# Designing a minibinder for a Microbacterium DNA mismatch repair protein

The target is a DNA mismatch repair protein from Microbacterium, or possibly one domain of it.

Target sequence: MNALITQPLEITVHHHEIIRGVGAGLWRVTDHRSFVLGNIQALPESLGVRYHAMRFHPPTATFRSVGAFWSPDEALLCLRHSR

Starting binder sequence: MSRVERFLRRAAEILATAGEREIKRLLKRVFDAVMAMPDSEARRVLRELEKMYRKVERSGNPLAEEILKELRNYIKIARAIAASA

Predicted complex (target, then binder):
């Protein structure tokens, strides 16, 4: 059976963002007002799992890469600070 | 009909005849639309994705299976969002 919802992303920093698993290794990140900030995608690489931060760009309605990190916390912080 | 629904219907037409260069860009646009949609649109978007799937499946496009693989993933995403809305 394929999972419809992935495991929770392990975030240890204090946050108000809503992080919701929407697929295998894929999380949608929204602010407390339900506006989309971006998404995080976990991708396996030879050295481990990388967490790719994808910022939502409202003028074009697209997600753009803003970094890849070895920890979920860094990916979230990147989305928060890349406004 | 919402802007997202209108976009997805147009995307379905294009994907049915798309060549290799067009597919990557358009599928990314569909993915982004699914990821950015308000929760209230999720069931409508899911229905449009299912229609898109059937259209590509019946299209005779040599690249159909590549497209359908991605659409199955997008349908799973839309279902997950709709289920928790």
């Amino acid at each position: 059976m394929n999972a419809l919802i992935t495991q929770p992303l392990e975030i240890t920093v204090h946050h108000h963002e809503i992080i919701r698993g929407v697929g295998a290794g894929l999380w949608r990140v929204t602010d407390h007002r339900s506006f989309v900030l971006g998404n995080i995608q976990a991708l396996p690489e030879s050295l481990g799992v990388r967490y790719h931060a994808m910022r939502f760009h409202p003028p074009t309605a697209t997600f753009r890469s803003v970094g890849a990190f070895w920890s979920p916390d860094e990916a979230l912080l990147c989305l928060r600070h890349s406004r | 009909m919402s802007r997202v629904e209108r976009f997805l219907r147009r995307a379905a037409e294009i994907l049915a005849t798309a060549g290799e260069r067009e597919i990557k860009r358009l599928l990314k646009r569909v993915f982004d639309a699914v990821m950015a949609m308000p929760d209230s649109e999720a069931r409508r978007v899911l229905r449009e994705l299912e229609k898109m799937y059937r259209k590509v499946e019946r299209s005779g496009n040599p690249l159909a299976e590549e497209i359908l693989k991605e659409l199955r993933n997008y349908i799973k995403i839309a279902r997950a969002i709709a289920a928790s809305a």

All structures and binding effects here, however plausible, are computed predictions rather than measurements.

## D to Y at position 32, A to M at position 36, A to W at position 85

What happens to binding with these three substitutions? It is predicted to weaken, so the starting design remains the current lead.

In the binder's second helix, D32 rests against the target's T62 and F63 and hydrogen-bonds to the F63 backbone, while A36 meets target F56 and F63. Terminal A85 has no lasting contact. The variant cannot be placed reliably on the target, perhaps because larger side chains crowd F63.

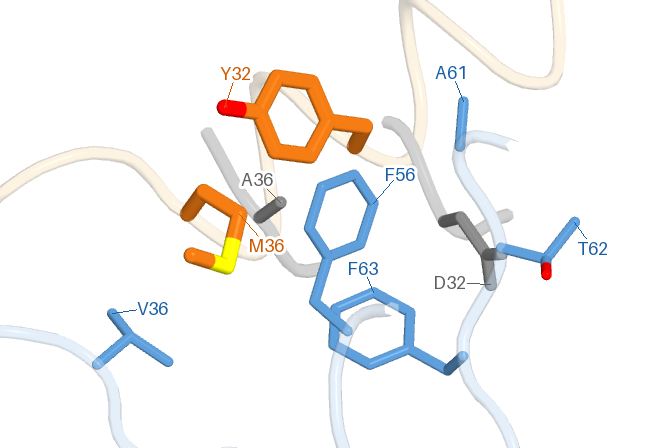
A to M at position 36 and D to Y at position 32 near target F56, T62 and F63, with old side chains gray, new ones orange and target residues blue. Only one of the repeated predictions is pictured each time, with dashes for its possible hydrogen bonds; the discussion ignores those that don't recur across predictions.

## A to I at position 80

What is the verdict on isoleucine here? Beneficial, by prediction, and this variant becomes the current lead.

In the binder's fourth helix, A80 touches only target V22. Isoleucine keeps that contact and also reaches L4 in a target loop, probably burying more hydrophobic surface.

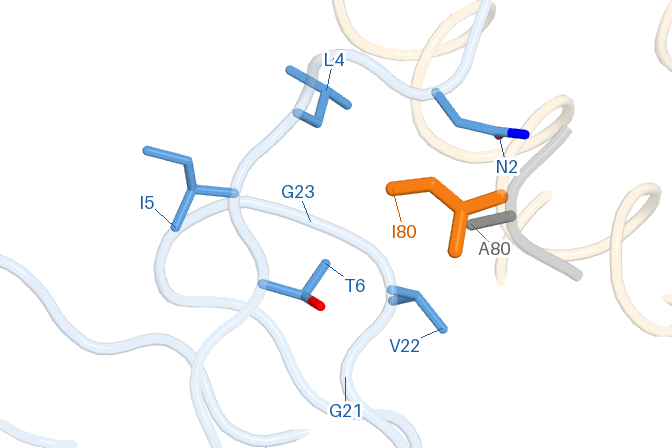
A to I at position 80, with target L4, T6 and V22.

## D to L at position 32, A to L at position 36, K to F at position 76

Is this trio harmful or helpful to the complex? Very harmful in the prediction, and it is dropped.

The substitutions replace the binder's D32 and A36 beside target F63, along with K76, which lies against target L4. No dependable bound arrangement emerges. Leucine cannot make aspartate's side-chain hydrogen bonds and needs more room than alanine, but the three effects cannot be separated.

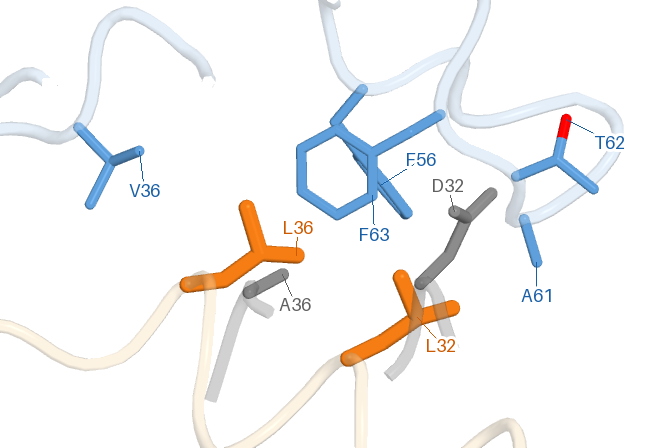
D to L at position 32 and A to L at position 36, with target F56, T62 and F63.

## D to N at position 39

Does the binder attach better with asparagine here? No, it is expected to attach far less well, so D39 stays.

From the binder's third helix, D39 forms salt bridges with target R20 and R28. Asparagine has nearly the same shape but no charge, and the variant's position on the target becomes uncertain. The negative charge therefore seems to be what these arginines need.

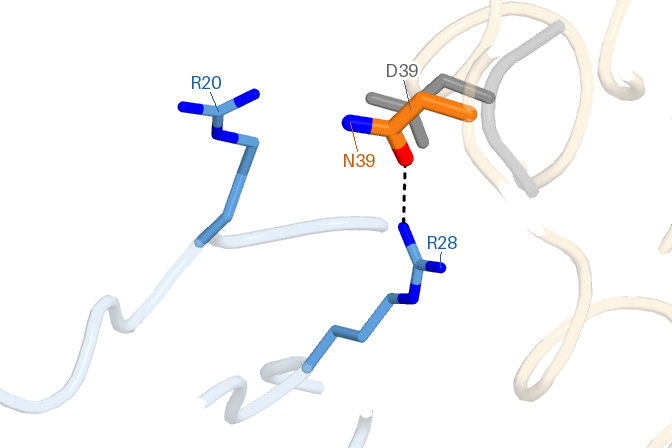
D to N at position 39, with target R20 and R28.

## M to Q at position 35, D to Q at position 39, K to R at position 76

What happens if we go with all three? Predicted binding gets much weaker, and the current lead stands.

The binder's M35 nestles among target V22, L26, R28, N39 and F63, a largely hydrophobic setting that should suit polar glutamine poorly. Position 39 again loses its charge, while arginine replaces the lysine beside target L4. No clear binding mode results, and the lost salt bridges alone could account for that.

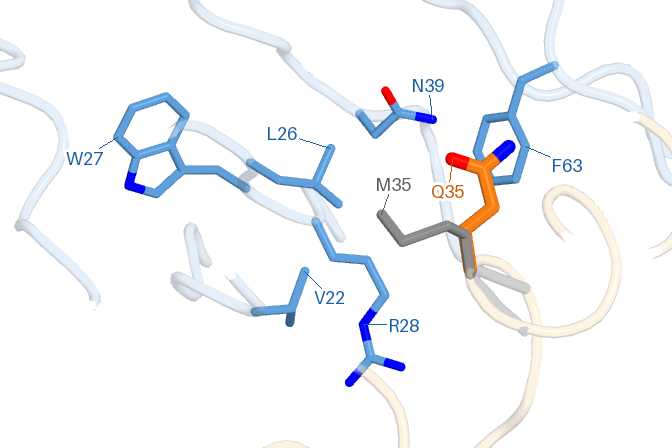
M to Q at position 35, laid onto the earlier design's pose, with target V22, L26, R28, N39 and F63.

## A to V at position 36, K to R at position 76, I to L at position 77

And the verdict on this set? Strongly detrimental as modelled, so none is kept.

Beforehand, the binder's A36 touches target F56 and F63, K76 touches L4, and I77 touches V22 and L26. Each substitution preserves the general chemistry, yet the variant finds no convincing placement. Shape may matter closely at one or more of these sites.

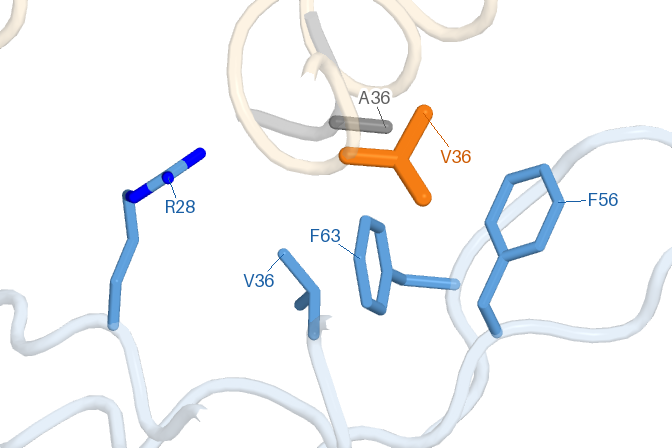
A to V at position 36, with target V36, F56 and F63.

## A to L at position 83

Is leucine here harmful or helpful? Neither; it is predicted to be roughly neutral and is not carried forward.

Near the end of the binder's fourth helix, neither residue makes lasting contact with the target, so the added hydrophobic surface apparently goes unused.

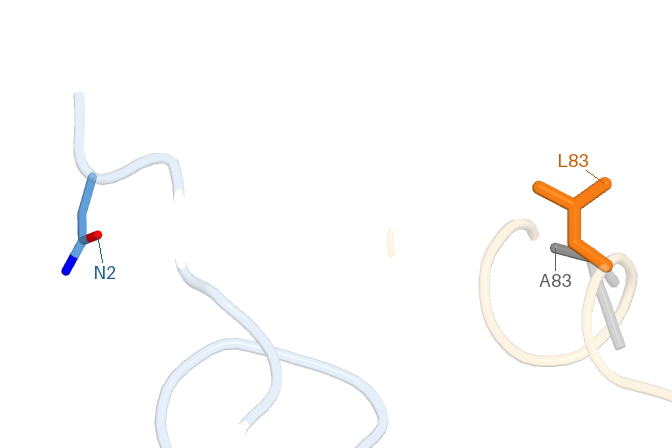
A to L at position 83, with target N2.

## I to R at position 23

Does this variant attach better than before? Yes, according to the prediction, and it becomes the current lead.

Position 23 lies in the binder's second helix, and neither isoleucine nor arginine touches the target consistently. The contacts do not explain the gain.

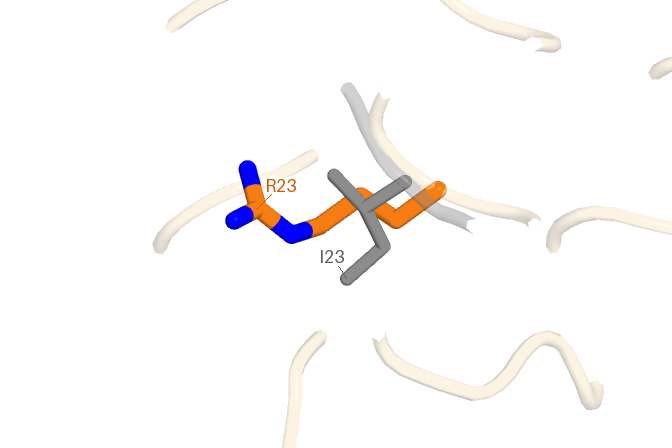
I to R at position 23, with no target residue close enough to be drawn.

## I to T at position 77

What happens to binding with threonine here? It is expected to weaken sharply, so I77 stays.

The binder's I77 lies against V22 and L26 on the target's strands. Threonine is similarly branched but smaller and polar, and it probably covers this hydrophobic patch poorly. The modelled complex no longer has a trustworthy arrangement.

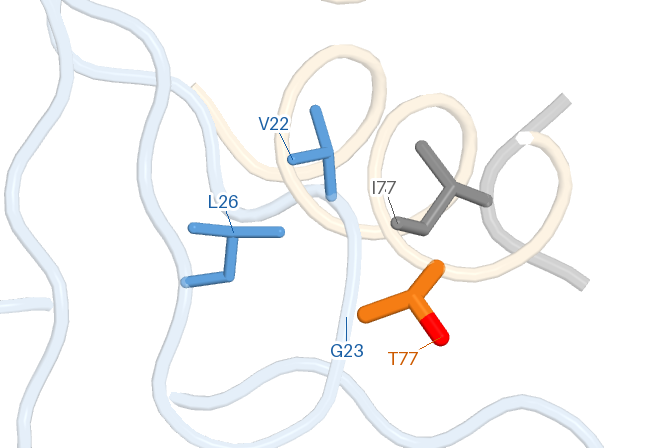
I to T at position 77, laid onto the earlier design's pose, with target V22, G23 and L26.

## E to K at position 50, L to K at position 68, K to Q at position 76

How do these three fare? They are predicted to be beneficial, and all pass into the current lead.

Binder positions 50 and 68, in the third and fourth helices, make no stable target contact before or after. K76 has by now lost its regular contact with target L4, whereas Q76 touches L4 and hydrogen-bonds to the backbone of target A3. A neutral amide suits an exposed loop backbone, but the credit belongs to the three substitutions together.

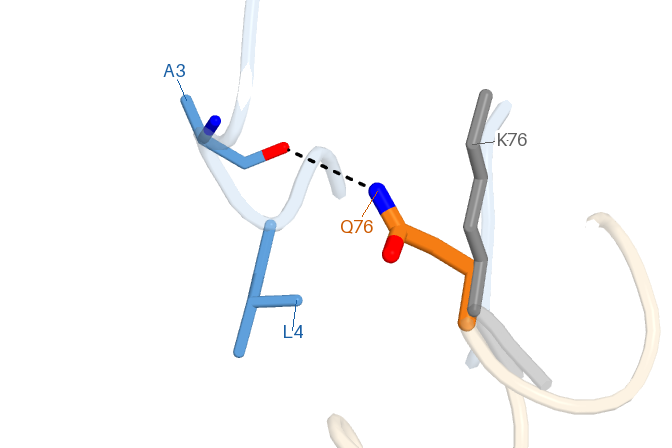
K to Q at position 76, with target A3 and L4.

## R to L at position 29, A to K at position 36, I to Y at position 80

Does this combination harm or help the complex? It does great harm in the prediction and is set aside.

The binder's R29 only grazes target T62, but A36 sits against target F56 and F63, and I80 now contacts L4, T6 and V22. The variant's placement is unresolved. A long, charged lysine and a bulky tyrosine could each disrupt a close hydrophobic fit.

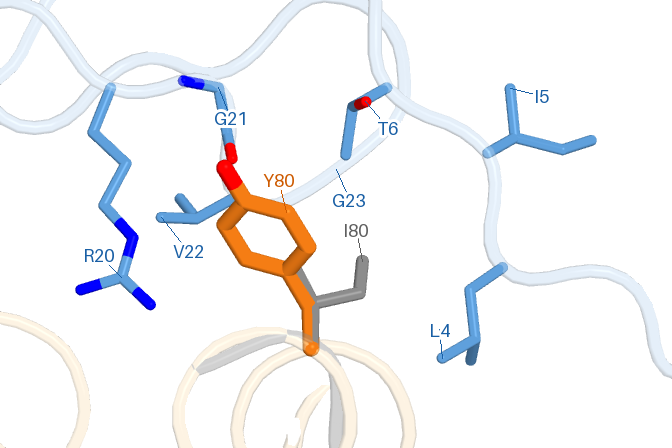
I to Y at position 80, laid onto the earlier design's pose, with target L4, T6 and V22.

## I to L at position 80

Does the binder attach better with leucine? No, it is predicted to attach less well, so I80 stays.

Leucine keeps isoleucine's contacts with target L4 and V22 but loses T6. The two side chains are the same size, which suggests that isoleucine's branching fits this spot better.

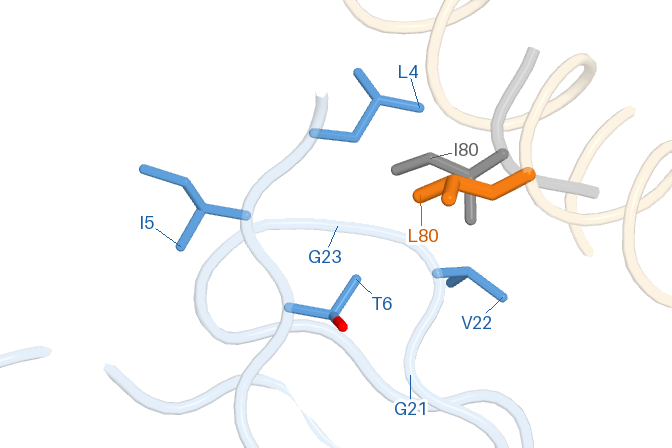
I to L at position 80, with target L4, T6 and V22.

## K to R at position 28, A to E at position 36, M to V at position 37

What happens to binding with this group? The computed binding is much weaker, and the current lead is unchanged.

The binder's K28 hydrogen-bonds to the target's F63 backbone, and the backbone of M37, in a binder loop, bonds to target R28. With the substitutions, no reliable complex takes shape. Glutamate in place of A36, against the rings of target F56 and F63, is a plausible cause, though it is not tested alone.

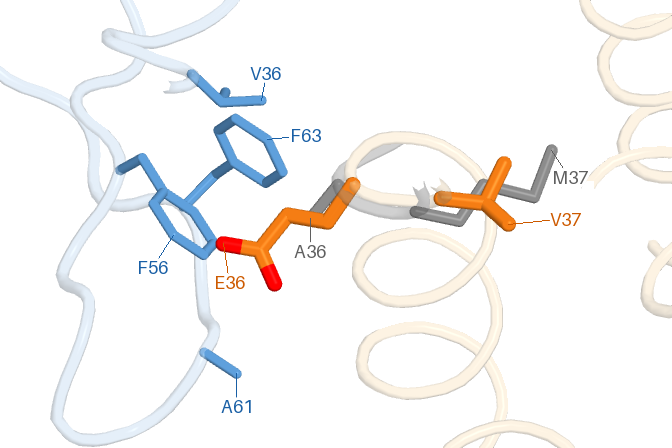
A to E at position 36 and M to V at position 37, laid onto the earlier design's pose, with target V36, F56 and F63.

## A to F at position 36

What is the verdict on phenylalanine here? Highly detrimental, by prediction, so A36 stays.

The new ring keeps contact with target F56 and F63 and adds target V36. The binder's M35 backbone also gains a hydrogen bond to target R28, which binder I81 now touches too. These extra contacts do not explain the loss. Still, every variant that enlarges position 36 fares worse, suggesting that a small residue lets the helix sit properly.

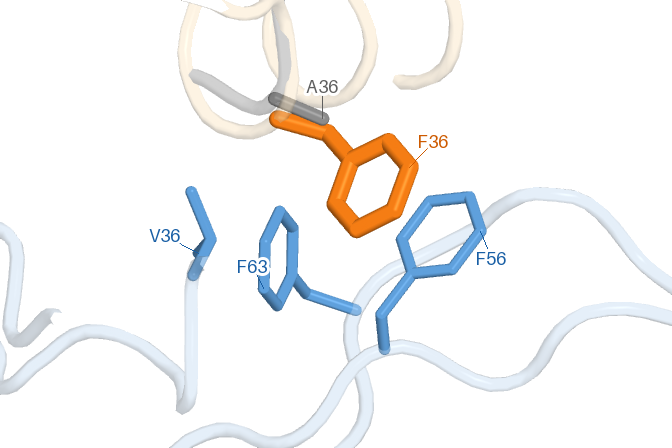
A to F at position 36, with target V36, F56 and F63.

## F to P at position 31

Is proline here harmful or helpful? It is predicted to be very harmful and is not kept.

The binder's F31 leans on target L26. Proline removes that ring and, lacking a backbone NH, tends to distort a helix. Either effect could explain why the variant has no well-defined position on the target.

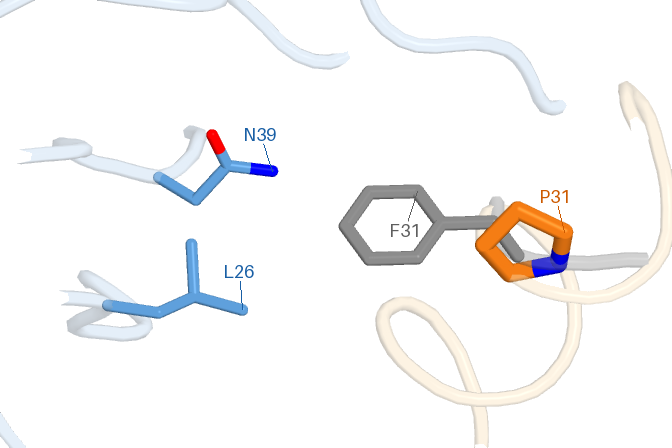
F to P at position 31, with target L26 and N39.

## K to N at position 28

Does this substitution make the binder attach better? No, attachment is expected to be weaker, so K28 stays.

The binder's lysine hydrogen-bonds to the backbone of target F63. Asparagine makes no persistent contact, probably because it is too short to span the gap.

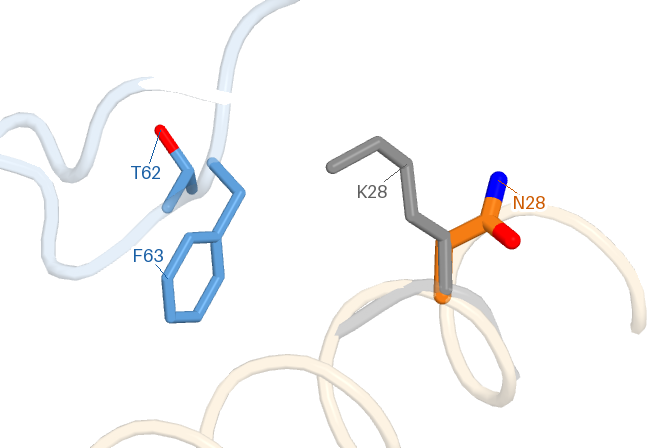
K to N at position 28, with target T62 and F63.

## K to Y at position 28, F to I at position 31, D to M at position 32

What happens if we change these three together? Predicted binding falls steeply, and the current lead holds.

The variant replaces K28 and D32, the binder's hydrogen-bonding partners for the target's F63 backbone, and shrinks the side chain that meets target L26. Its bound position is unclear. Losing polar partners for that backbone may contribute, but no one substitution can be blamed.

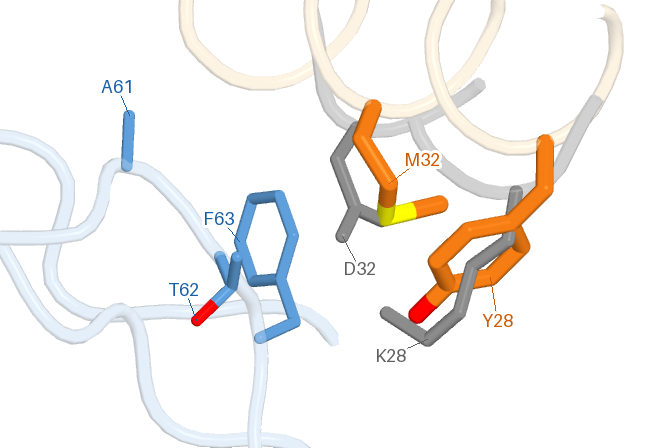
D to M at position 32 and K to Y at position 28, with target A61, T62 and F63.

## I to Y at position 81

What is the verdict on tyrosine here? Strongly detrimental in the prediction, so I81 stays.

The binder's I81 touches target V22 and bonds through its backbone to target R20. Tyrosine keeps V22, and it touches and hydrogen-bonds to target R28. However, the backbone bond to R20 shifts to binder I80, and binder I77 loses target L26. The larger ring may be nudging the fourth helix out of place.

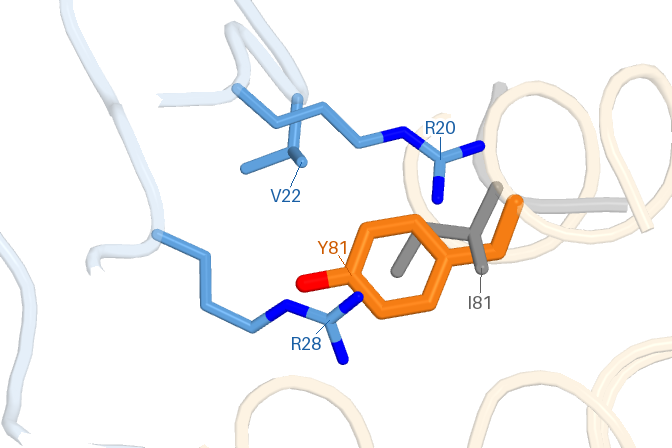
I to Y at position 81, with target R20, V22 and R28.

## The best design and what the target wants

The best design overall carries I to R at position 23, E to K at position 50, L to K at position 68, K to Q at position 76 and A to I at position 80. It is predicted to bind far better than the starting design, with a confidently modelled interface.

Final binder sequence: MSRVERFLRRAAEILATAGERERKRLLKRVFDAVMAMPDSEARRVLRELKKMYRKVERSGNPLAEEIKKELRNYIQIARIIAASA

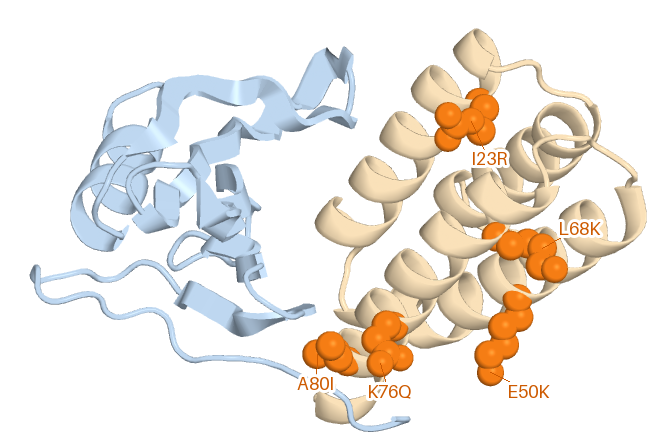
The whole final complex, with the target pale blue, the binder pale orange and side chains that differ from the start shown as orange spheres.

The predictions favor hydrophobic side chains over target V22 and L26, supplied by the binder's F31, M35, I77, I80 and I81. Shape counts here: isoleucine at position 80, which also reaches target L4 and T6, does better than alanine or leucine. Against target F56 and F63, they favor a small alanine at binder position 36.

Around this core, they favor a negative charge at binder position 39 for target R20 and R28, and keeping K28 and D32 to hydrogen-bond with the target's F63 backbone. The binder's M37 backbone and S84 add bonds to the target arginines. Q76 engages target A3 and L4, though its benefit is seen only alongside other substitutions.

The predictions argue against neutralizing position 39, enlarging position 36 or 81, shortening K28, placing a small polar residue at position 77 or putting proline at position 31, even where a substitution adds contacts.